The site on the putative Se/S carrier protein-like domain-containing protein from an unclassified Anaerostipes posed a problem of mixed chemistry. Lysines and glutamates lay side by side on a helix, next to a leucine and a loop tryptophan, so a binder had to accommodate both signs of charge as well as nonpolar surface. The binder here was a nanobody, mutated by a script. All structures and effects described below were predicted by computation, and none was checked in the laboratory.

Target sequence (possibly one domain of the protein): MREKTKKLVVTFETTTGAIKMETLCKEHNISGRLIPVPKQITAGCGMAWCTEPEKEKNLKEFMLKQKIIWEGIYTVLI

Starting nanobody: QVQLVESGGGLVQVGGSLRLSCVVSGSISDDDFIGWYRQAPGKRREMVADIIGSGTAAYAGSVKGRFTISRDNAKKTSYLQMNNVKPEDTGVYYCRLLSDEAYWGQGTQVTVSS

Here is the predicted structure of the unmutated complex.
Amino acid sequence: MREKTKKLVVTFETTTGAIKMETLCKEHNISGRLIPVPKQITAGCGMAWCTEPEKEKNLKEFMLKQKIIWEGIYTVLI
Amino acid sequence: QVQLVESGGGLVQVGGSLRLSCVVSGSISDDDFIGWYRQAPGKRREMVADIIGSGTAAYAGSVKGRFTISRDNAKKTSYLQMNNVKPEDTGVYYCRLLSDEAYWGQGTQVTVSS
């Protein structure tokens, strides 16, 4: 079993929003990956962006600059 | 060293308005975020609104159109104007400064009653 660590998780209203996030992050070499939304956040389906908690400030600045609309931002153990 | 002090919490009727304030002591930068988070009993702390020194703001979907965040850089103060409040807005509201590190205030209780 791998050890859980704190991760920064960004959720989106739509799958299109999550895919837009992934595309822009790859284009700009922003670290992270899409994951299924952790159950700690919601029991529903969906995709979220997962990255290191230390990246939060830079990630928020990036999302504002790219006009990426997020639903929520969480720190979770996964 | 940085300290954040929230004020303005209290009891408010459904549909009413309340204004929260957060005063930051210490150094802040225009590229720092001041944010408001809330935690209802039995729930995780969630982002409500964030603002950077330029005035660009972001909101959780559940408060968009009802809450307005603002920031007075000269006073090192952020305000959260809560309008048309709902029972689900009840919780402890925390101010956060996100610089190189995250700094939190002690929280202020907001209770929405009918």
């Amino acid at each position: 079993m791998r050890e859980k660590t704190k991760k920064l998780v960004v959720t989106f209203e739509t799958t299109t929003g999550a895919i837009k996030m992934e595309t822009l992050c790859k284009e700009h070499n922003i670290s992270g990956r899409l994951i299924p939304v952790p159950k700690q956040i919601t029991a529903g389906c969906g995709m979220a962006w997962c990255t290191e908690p230390e990246k939060e400030k830079n990630l928020k600045e990036f999302m504002l600059k790219q006009k990426i609309i997020w639903e929520g931002i969480y720190t979770v153990l996964i | 060293q940085v300290q954040l002090v929230e004020s303005g919490g209290g009891l408010v009727q459904v549909g009413g308005s309340l204004r929260l304030s957060c005063v930051v002591s210490g150094s802040i930068s225009d590229d720092d975020f001041i944010g408001w988070y809330r935690q209802a009993p039995g729930k995780r702390r969630e982002m409500v609104a964030d603002i950077i020194g330029s005035g660009t703001a972001a909101y959780a979907g559940s408060v968009k159109g009802r809450f307005t965040i603002s920031r007075d850089n000269a006073k090192k103060t952020s305000y959260l104007q809560m309008n048309n409040v709902k029972p689900e807005d009840t919780g402890v509201y925390y101010c956060r400064l996100l610089s190189d590190e995250a700094y939190w205030g002690q929280g202020t209780q907001v209770t929405v009653s009918s």

Numbering ran sequentially along each chain, without an antibody scheme. Initially, binder F33 lay across the target helix, binder D32, D50 and R96 paired with target K57, K60 and E56, respectively, and binder M47 and A58 rested against target W70. Every mutation was in the nanobody, and each variant was built from and compared with the best design up to that point, the working design.

## Variant 1: F33I+L98Y

F33 in CDR1 had contacted target K57, K60, E61 and L64, while L98 in CDR3 had lain against target E56 and K57. The variant was predicted to bind worse and was dropped. It could not be placed reliably on the target, so its contacts were unknown. Losing the flat ring at 33 or adding bulk at 98 may have spoiled the fit.

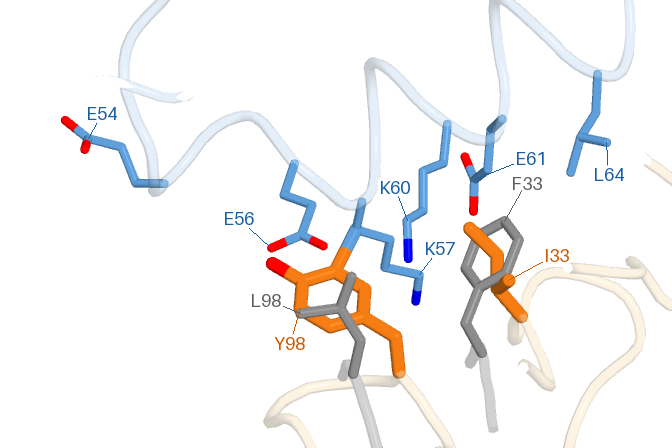
F33I+L98Y near target E56, K57, K60, E61 and L64, with old side chains in gray, new ones in orange and target residues in blue. Dashes in these pictures mark polar contacts in a single prediction; the text counts only contacts that most of the models share.

## Variant 2: R96K+L98D

In CDR3, R96 had formed a salt bridge with target E56 while sitting near the like-charged K60, and L98 had touched target E56 and K57. The pair was predicted to be beneficial and entered the working design. K96 kept the arginine's contacts, whereas D98 added a salt bridge to target K60, despite lying near the acidic E56. Elsewhere, binder K64 paired with target E13. Giving the target lysine another acidic partner plausibly explained the gain, although neither mutation was tried alone.

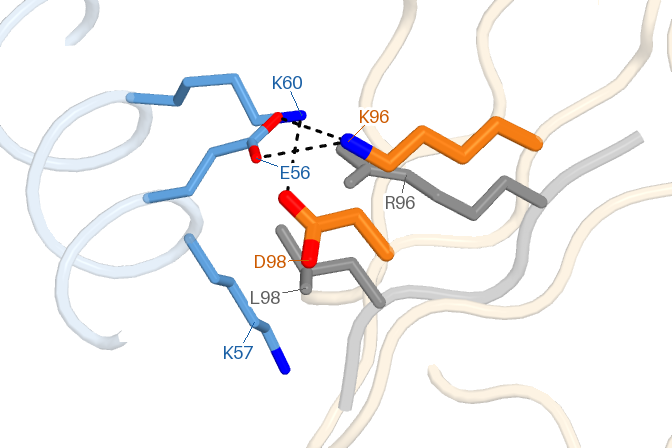
R96K+L98D beside target E56, K57 and K60.

## Variant 3: I34L+T56L+D100E+A102S

T56 in CDR2 had touched target L64, but I34 in CDR1 and D100 and A102 in CDR3 had made no lasting contact. This was a far better predicted binder, and all four mutations were carried forward.

E100 formed salt bridges with target K55 and K57, L56 lay against target L64, S102 grazed target E56, and L34 stayed out of the interface. The pose also shifted, adding a hydrogen bond from binder Y37 to target W70 and a salt bridge from binder R44 to target E71, while binder K64 lost target E13. The longer reach of glutamate and a more hydrophobic partner for the target leucine were likely contributors, but their shares could not be separated.

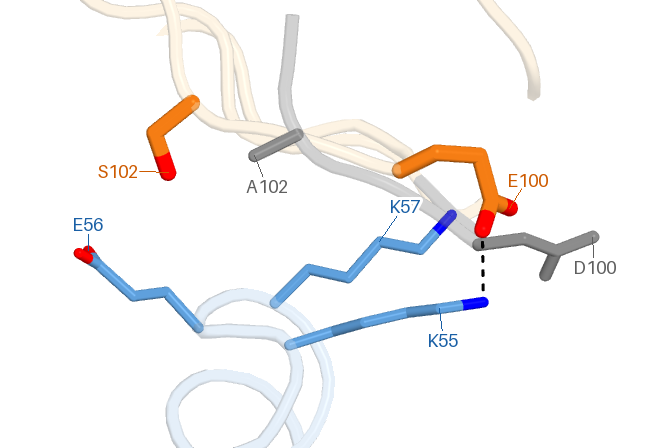
D100E+A102S with target K55, E56 and K57.

## Variant 4: S29L+Y59L

S29 in CDR1 had only brushed target K57, as had Y59 in CDR2 with target I69. Together the mutations were expected to help, and both joined the working design. The two leucines remained just as peripheral, so the contacts did not explain the improvement.

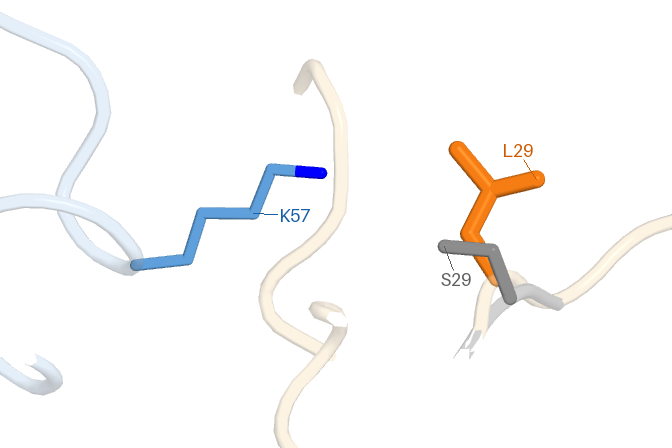
S29L near target K57.

## Variant 5: D31R+L59I

D31 in CDR1 had held a salt bridge to target K57, and L59 had scarcely reached target I69. The combination was predicted to be harmful and was not kept. R31 paired with target E61 and hydrogen-bonded to N58, while I59 stayed marginal. However, target K57 lost its salt bridges to both binder positions 31 and 100, suggesting that acids around this lysine were worth more than the arginine's new contacts.

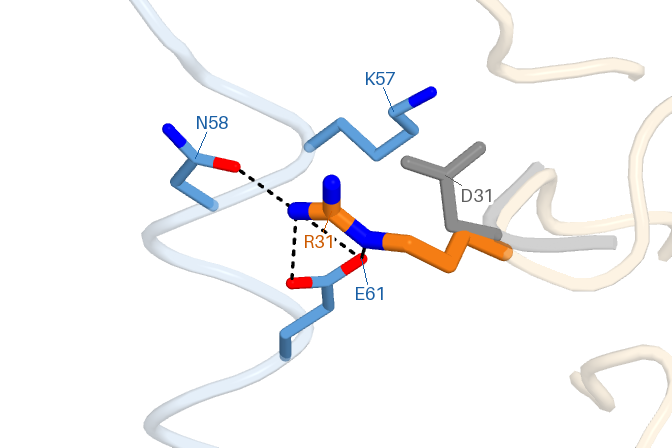
D31R with target K57, N58 and E61.

## Variant 6: F33Y+S99Y

F33 had covered the target helix from K57 to L64, and S99 in CDR3 had skimmed target K57. Predicted binding was far worse, leaving the working design unchanged. No dependable model of the complex emerged. Either the added hydroxyl at 33 or the large ring at 99 might have been hard to accommodate.

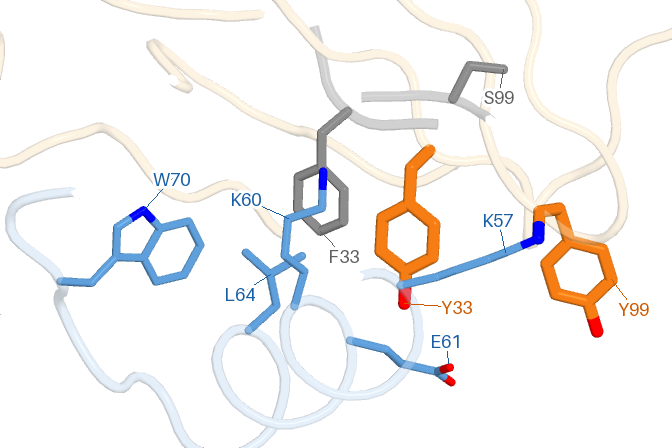
F33Y+S99Y beside target K57, K60, E61, L64 and W70.

## Variant 7: D32E+I52M

D32 in CDR1 had paired with target K57, and I52 in CDR2 had rested on target E61 and L64. These mutations were predicted to be strongly deleterious and were discarded. M52 retained both neighbors, but E32 lost the salt bridge, and binder D98 and E100 lost packing against target K57 and K55, respectively. Position 32 may have needed the shorter length of aspartate as well as its charge, although methionine could have shared the blame.

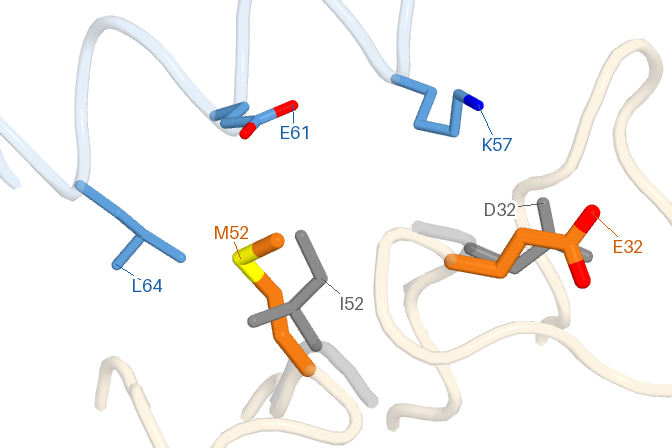
D32E+I52M near target K57, E61 and L64.

## Variant 8: A57V+S102H

A57 in CDR2 and S102 in CDR3 had made only glancing contact with target L64 and E56, respectively. The result was a much poorer predicted binder and was set aside. V57 remained peripheral. H102 pressed against target E56 and hydrogen-bonded to it, but binder K96 lost its salt bridge to that glutamate, and binder G61 lost a backbone hydrogen bond to target E13. Histidine may thus have displaced a more valuable interaction.

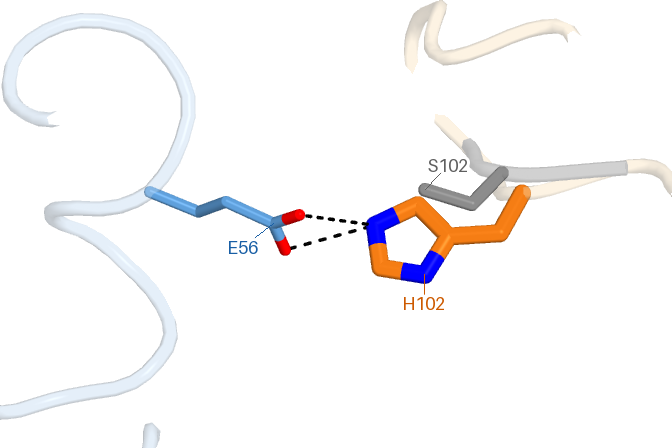
S102H next to target E56.

## Variant 9: L56W+E100Y

L56 had lain against target L64, and E100 had bridged target K55 and K57. The two aromatic replacements were expected to hurt greatly, and neither was retained. The binding arrangement was too uncertain to read. Tyrosine removed the charge that had matched the lysines, and tryptophan may have been too large for position 56.

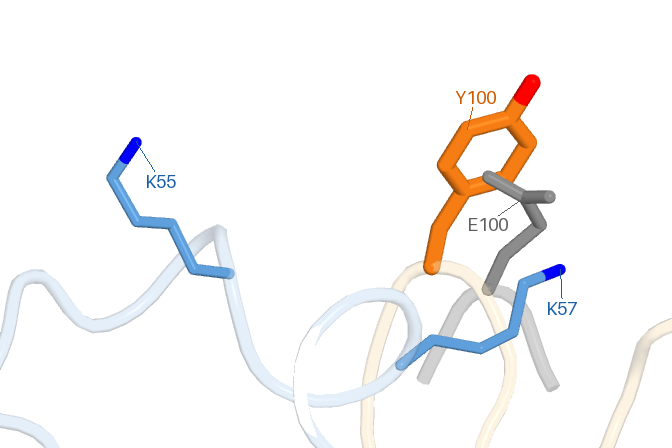
E100Y with target K55 and K57.

## Variant 10: F33K+S102I

F33 had sat on the target helix, while S102 had hardly met target E56. This variant was predicted to bind far worse and was rejected. Without a reliable pose, the reason could only be inferred: lysine at 33 would have replaced a nonpolar ring with a positive charge close to target K57 and K60.

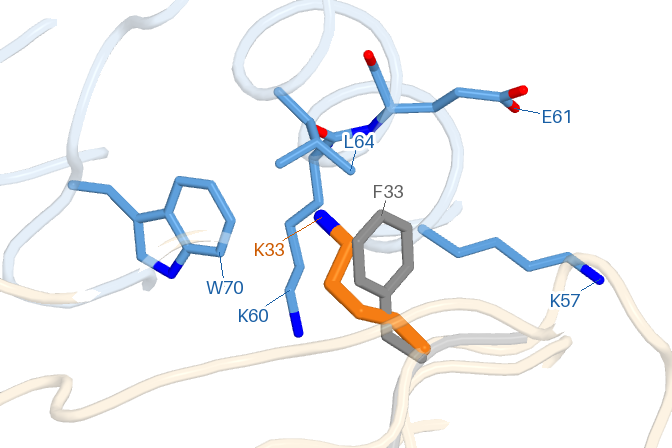
F33K laid onto the working design's pose, with target K57, K60, E61, L64 and W70.

## Variant 11: F33A+A58E

F33 had touched target K57, K60, E61 and L64, and A58 in CDR2 had abutted target W70. The pair was predicted to be very harmful, so the working design stood. No trustworthy placement was found. Alanine probably left a gap over the helix, and glutamate may have fitted poorly against the tryptophan ring.

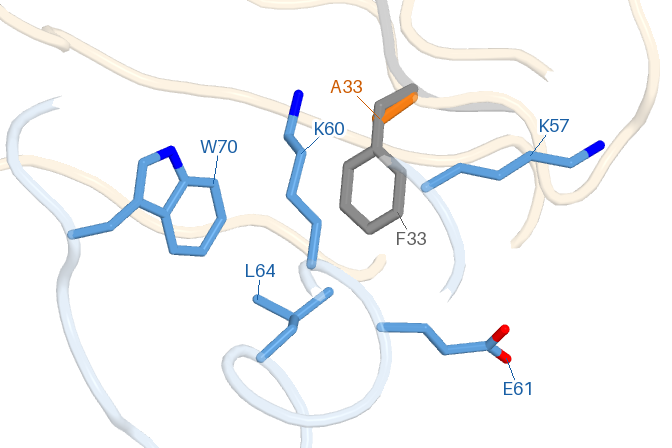
F33A overlaid on the working design's pose, near target K57, K60, E61, L64 and W70.

## Variant 12: L29F+D50Q+D98T+S102V

D50 in CDR2 and D98 had both formed salt bridges with target K60, and D50 had also touched target W70. L29 and S102 had merely brushed target K57 and E56. The set was predicted to be severely deleterious and was abandoned. The complex could not be modelled with confidence, but removing both acidic partners of target K60 was a plausible cause.

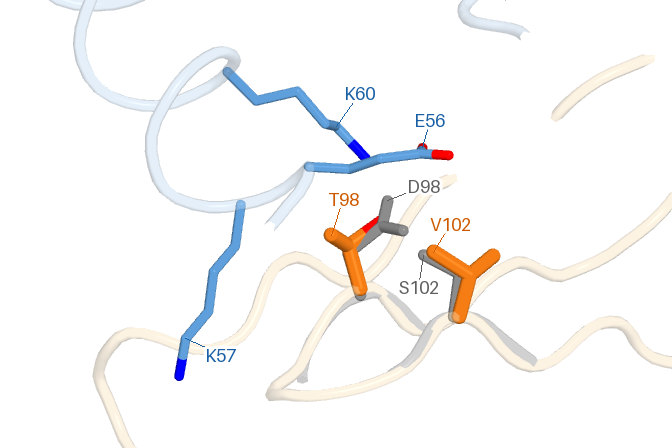
D98T+S102V placed on the working design's pose, with target E56, K57 and K60.

## Variant 13: F33L+L56F+L59K+D98E

F33 and L56 had shared target L64, L59 had grazed target I69, and D98 had paired with target K60. A far poorer predicted binder resulted, and no mutation was kept. Its contacts could not be assigned. Three replacements preserved hydrophobicity or charge, hinting that shape also mattered, though the new lysine could have contributed too.

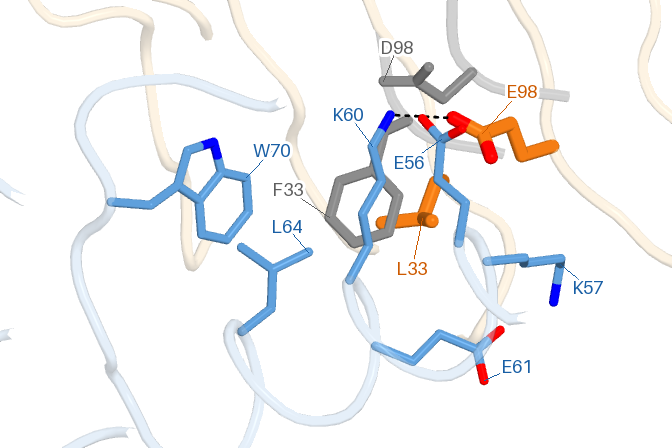
F33L+D98E beside target E56, K57, K60, E61, L64 and W70.

## Variant 14: F33A+L59Y+D98H+E100N

F33 had covered the target helix, D98 and E100 had between them engaged target K55, K57 and K60, and L59 had skimmed target I69. These changes were expected to hurt badly and were not adopted. No clear binding mode remained, perhaps because the ring and both CDR3 acids were removed at once.

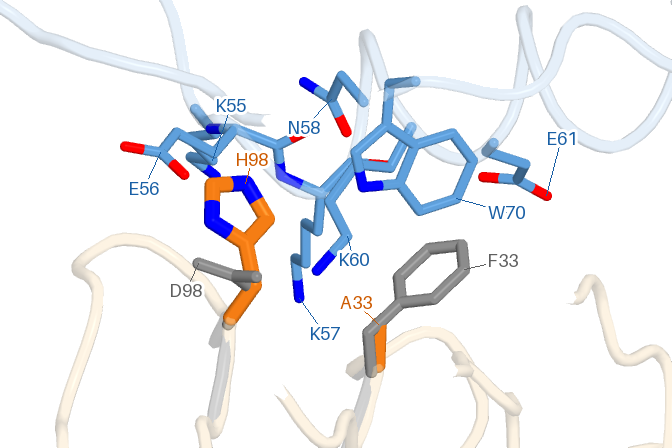
F33A+D98H superimposed on the working design's pose, with target K55, E56, K57, K60, E61 and W70.

## Variant 15: A57G+E100Y

A57 had scarcely touched target L64, whereas E100 had paired with target K55 and K57. The variant was predicted to bind worse and was dropped. G57 stayed marginal, and Y100 still lay against target K55 but could form neither salt bridge. Binder I52 also lost its packing on target E61 and L64. The missing charge was a likely cause, possibly compounded by glycine loosening CDR2.

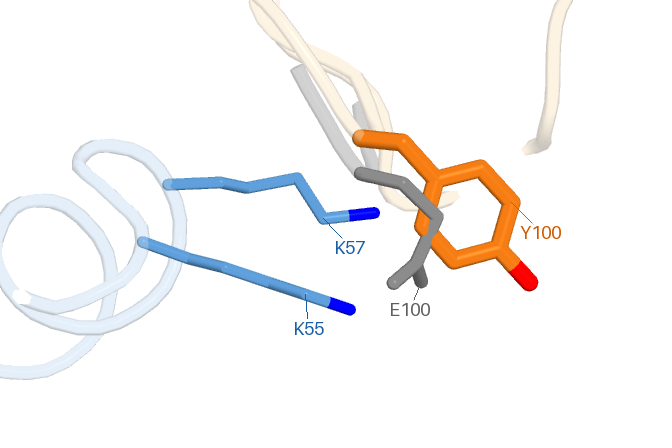
E100Y beside target K55 and K57.

## Variant 16: F33Y+L56R+D98L+E100D

F33 and L56 had both reached target L64, D98 had bridged to target K60, and E100 to target K55 and K57. The combination was predicted to be highly deleterious and was discarded. Y33 kept only target K60 and E61, and R56 hardly met target L64. L98 touched target E56 and K57 without a salt bridge, while D100 only grazed target E54. Restoring the starting residues at 98 and 100 thus undid their lysine pairings, which probably added to the cost of reduced packing.

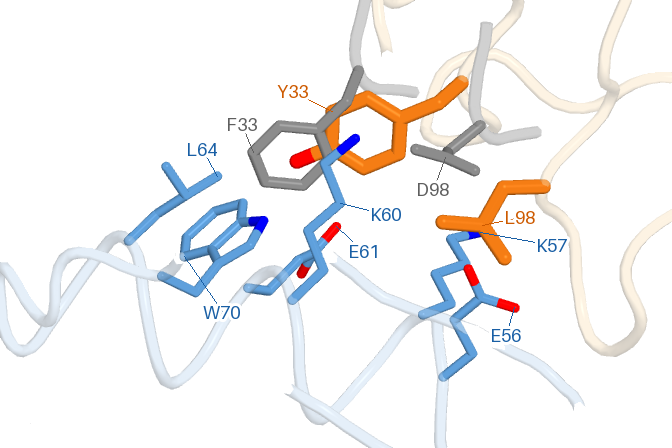
F33Y+D98L near target E56, K57, K60, E61, L64 and W70.

## Variant 17: F33A+L59Y

F33 had spanned target K57, K60, E61 and L64, and L59 had lain at the fringe near target I69. This was a poorer predicted binder, and the working design was retained. A33 only brushed target K60, and Y59 stayed peripheral. New contacts from binder D50 to target K60 and binder L56 to target K65 apparently did not make up for the ring. The penalty was milder than in variant 14, which had also replaced D98 and E100, supporting a role for those acids.

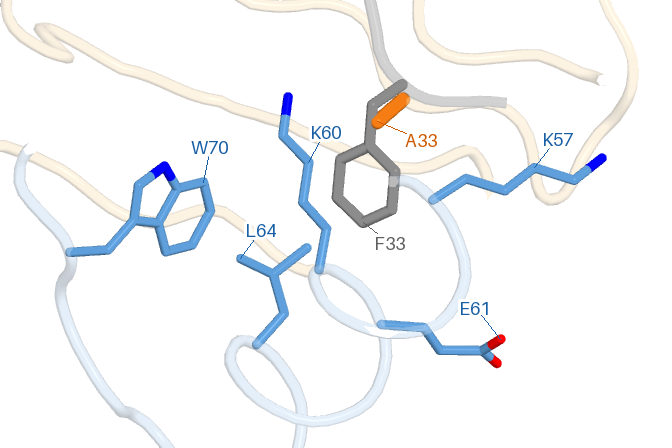
F33A with target K57, K60, E61, L64 and W70.

## Variant 18: L29F+D31S

In CDR1, L29 had skimmed target K57, and D31 had formed a salt bridge with it. The pair was predicted to be very harmful and was not carried forward. F29 made no persistent contact, S31 offered target K57 a neutral hydrogen bond, and binder D98 no longer lay against that lysine. As in variant 5, losing the acid at 31 may have mattered, although an effect of phenylalanine could not be excluded.

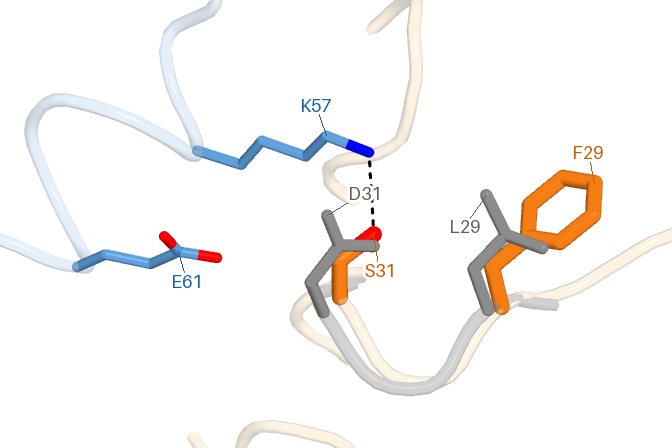
L29F+D31S near target K57 and E61.

## The resulting design

The overall best was variant 4, which carried S29L+I34L+T56L+Y59L+R96K+L98D+D100E+A102S and was predicted to bind far better than the starting nanobody.

Final sequence: QVQLVESGGGLVQVGGSLRLSCVVSGSILDDDFLGWYRQAPGKRREMVADIIGSGLAALAGSVKGRFTISRDNAKKTSYLQMNNVKPEDTGVYYCKLDSEESYWGQGTQVTVSS

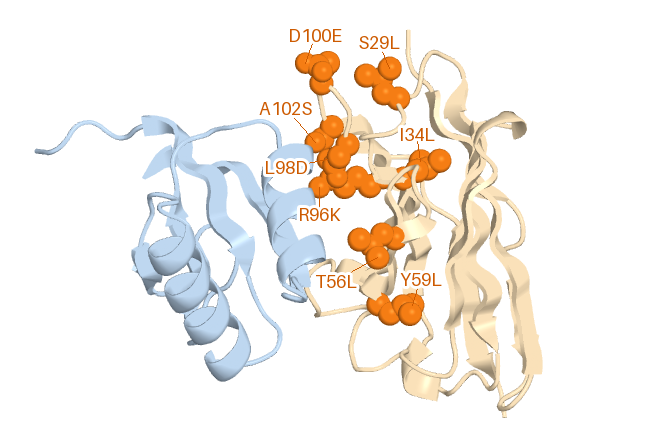
The whole final complex, with the target in pale blue, the binder in pale orange and side chains that differ from the start as orange spheres.

Because mutations always came in groups, preferences at single positions remained inferences. The predictions chiefly favored binder acids facing the target's lysines: D31 and D32 for K57, D50 and D98 for K60, and E100 for K55 and K57. Length appeared to count, with aspartate preferred at 32 and glutamate at 100. Binder K96 supplied the positive partner for target E56.

Alongside these charges, the predictions favored phenylalanine at binder position 33 across the helix, aliphatic I52 and L56 against target L64, and binder M47 and the small A58 against target W70. In the framework, Y37 hydrogen-bonded to target K60 and W70, and R44 paired with target E71. The changes to avoid, on these predictions, were replacing F33, neutralizing or reversing the lysine-facing acids, and placing aromatic or charged side chains at 56 or bulkier ones at 102.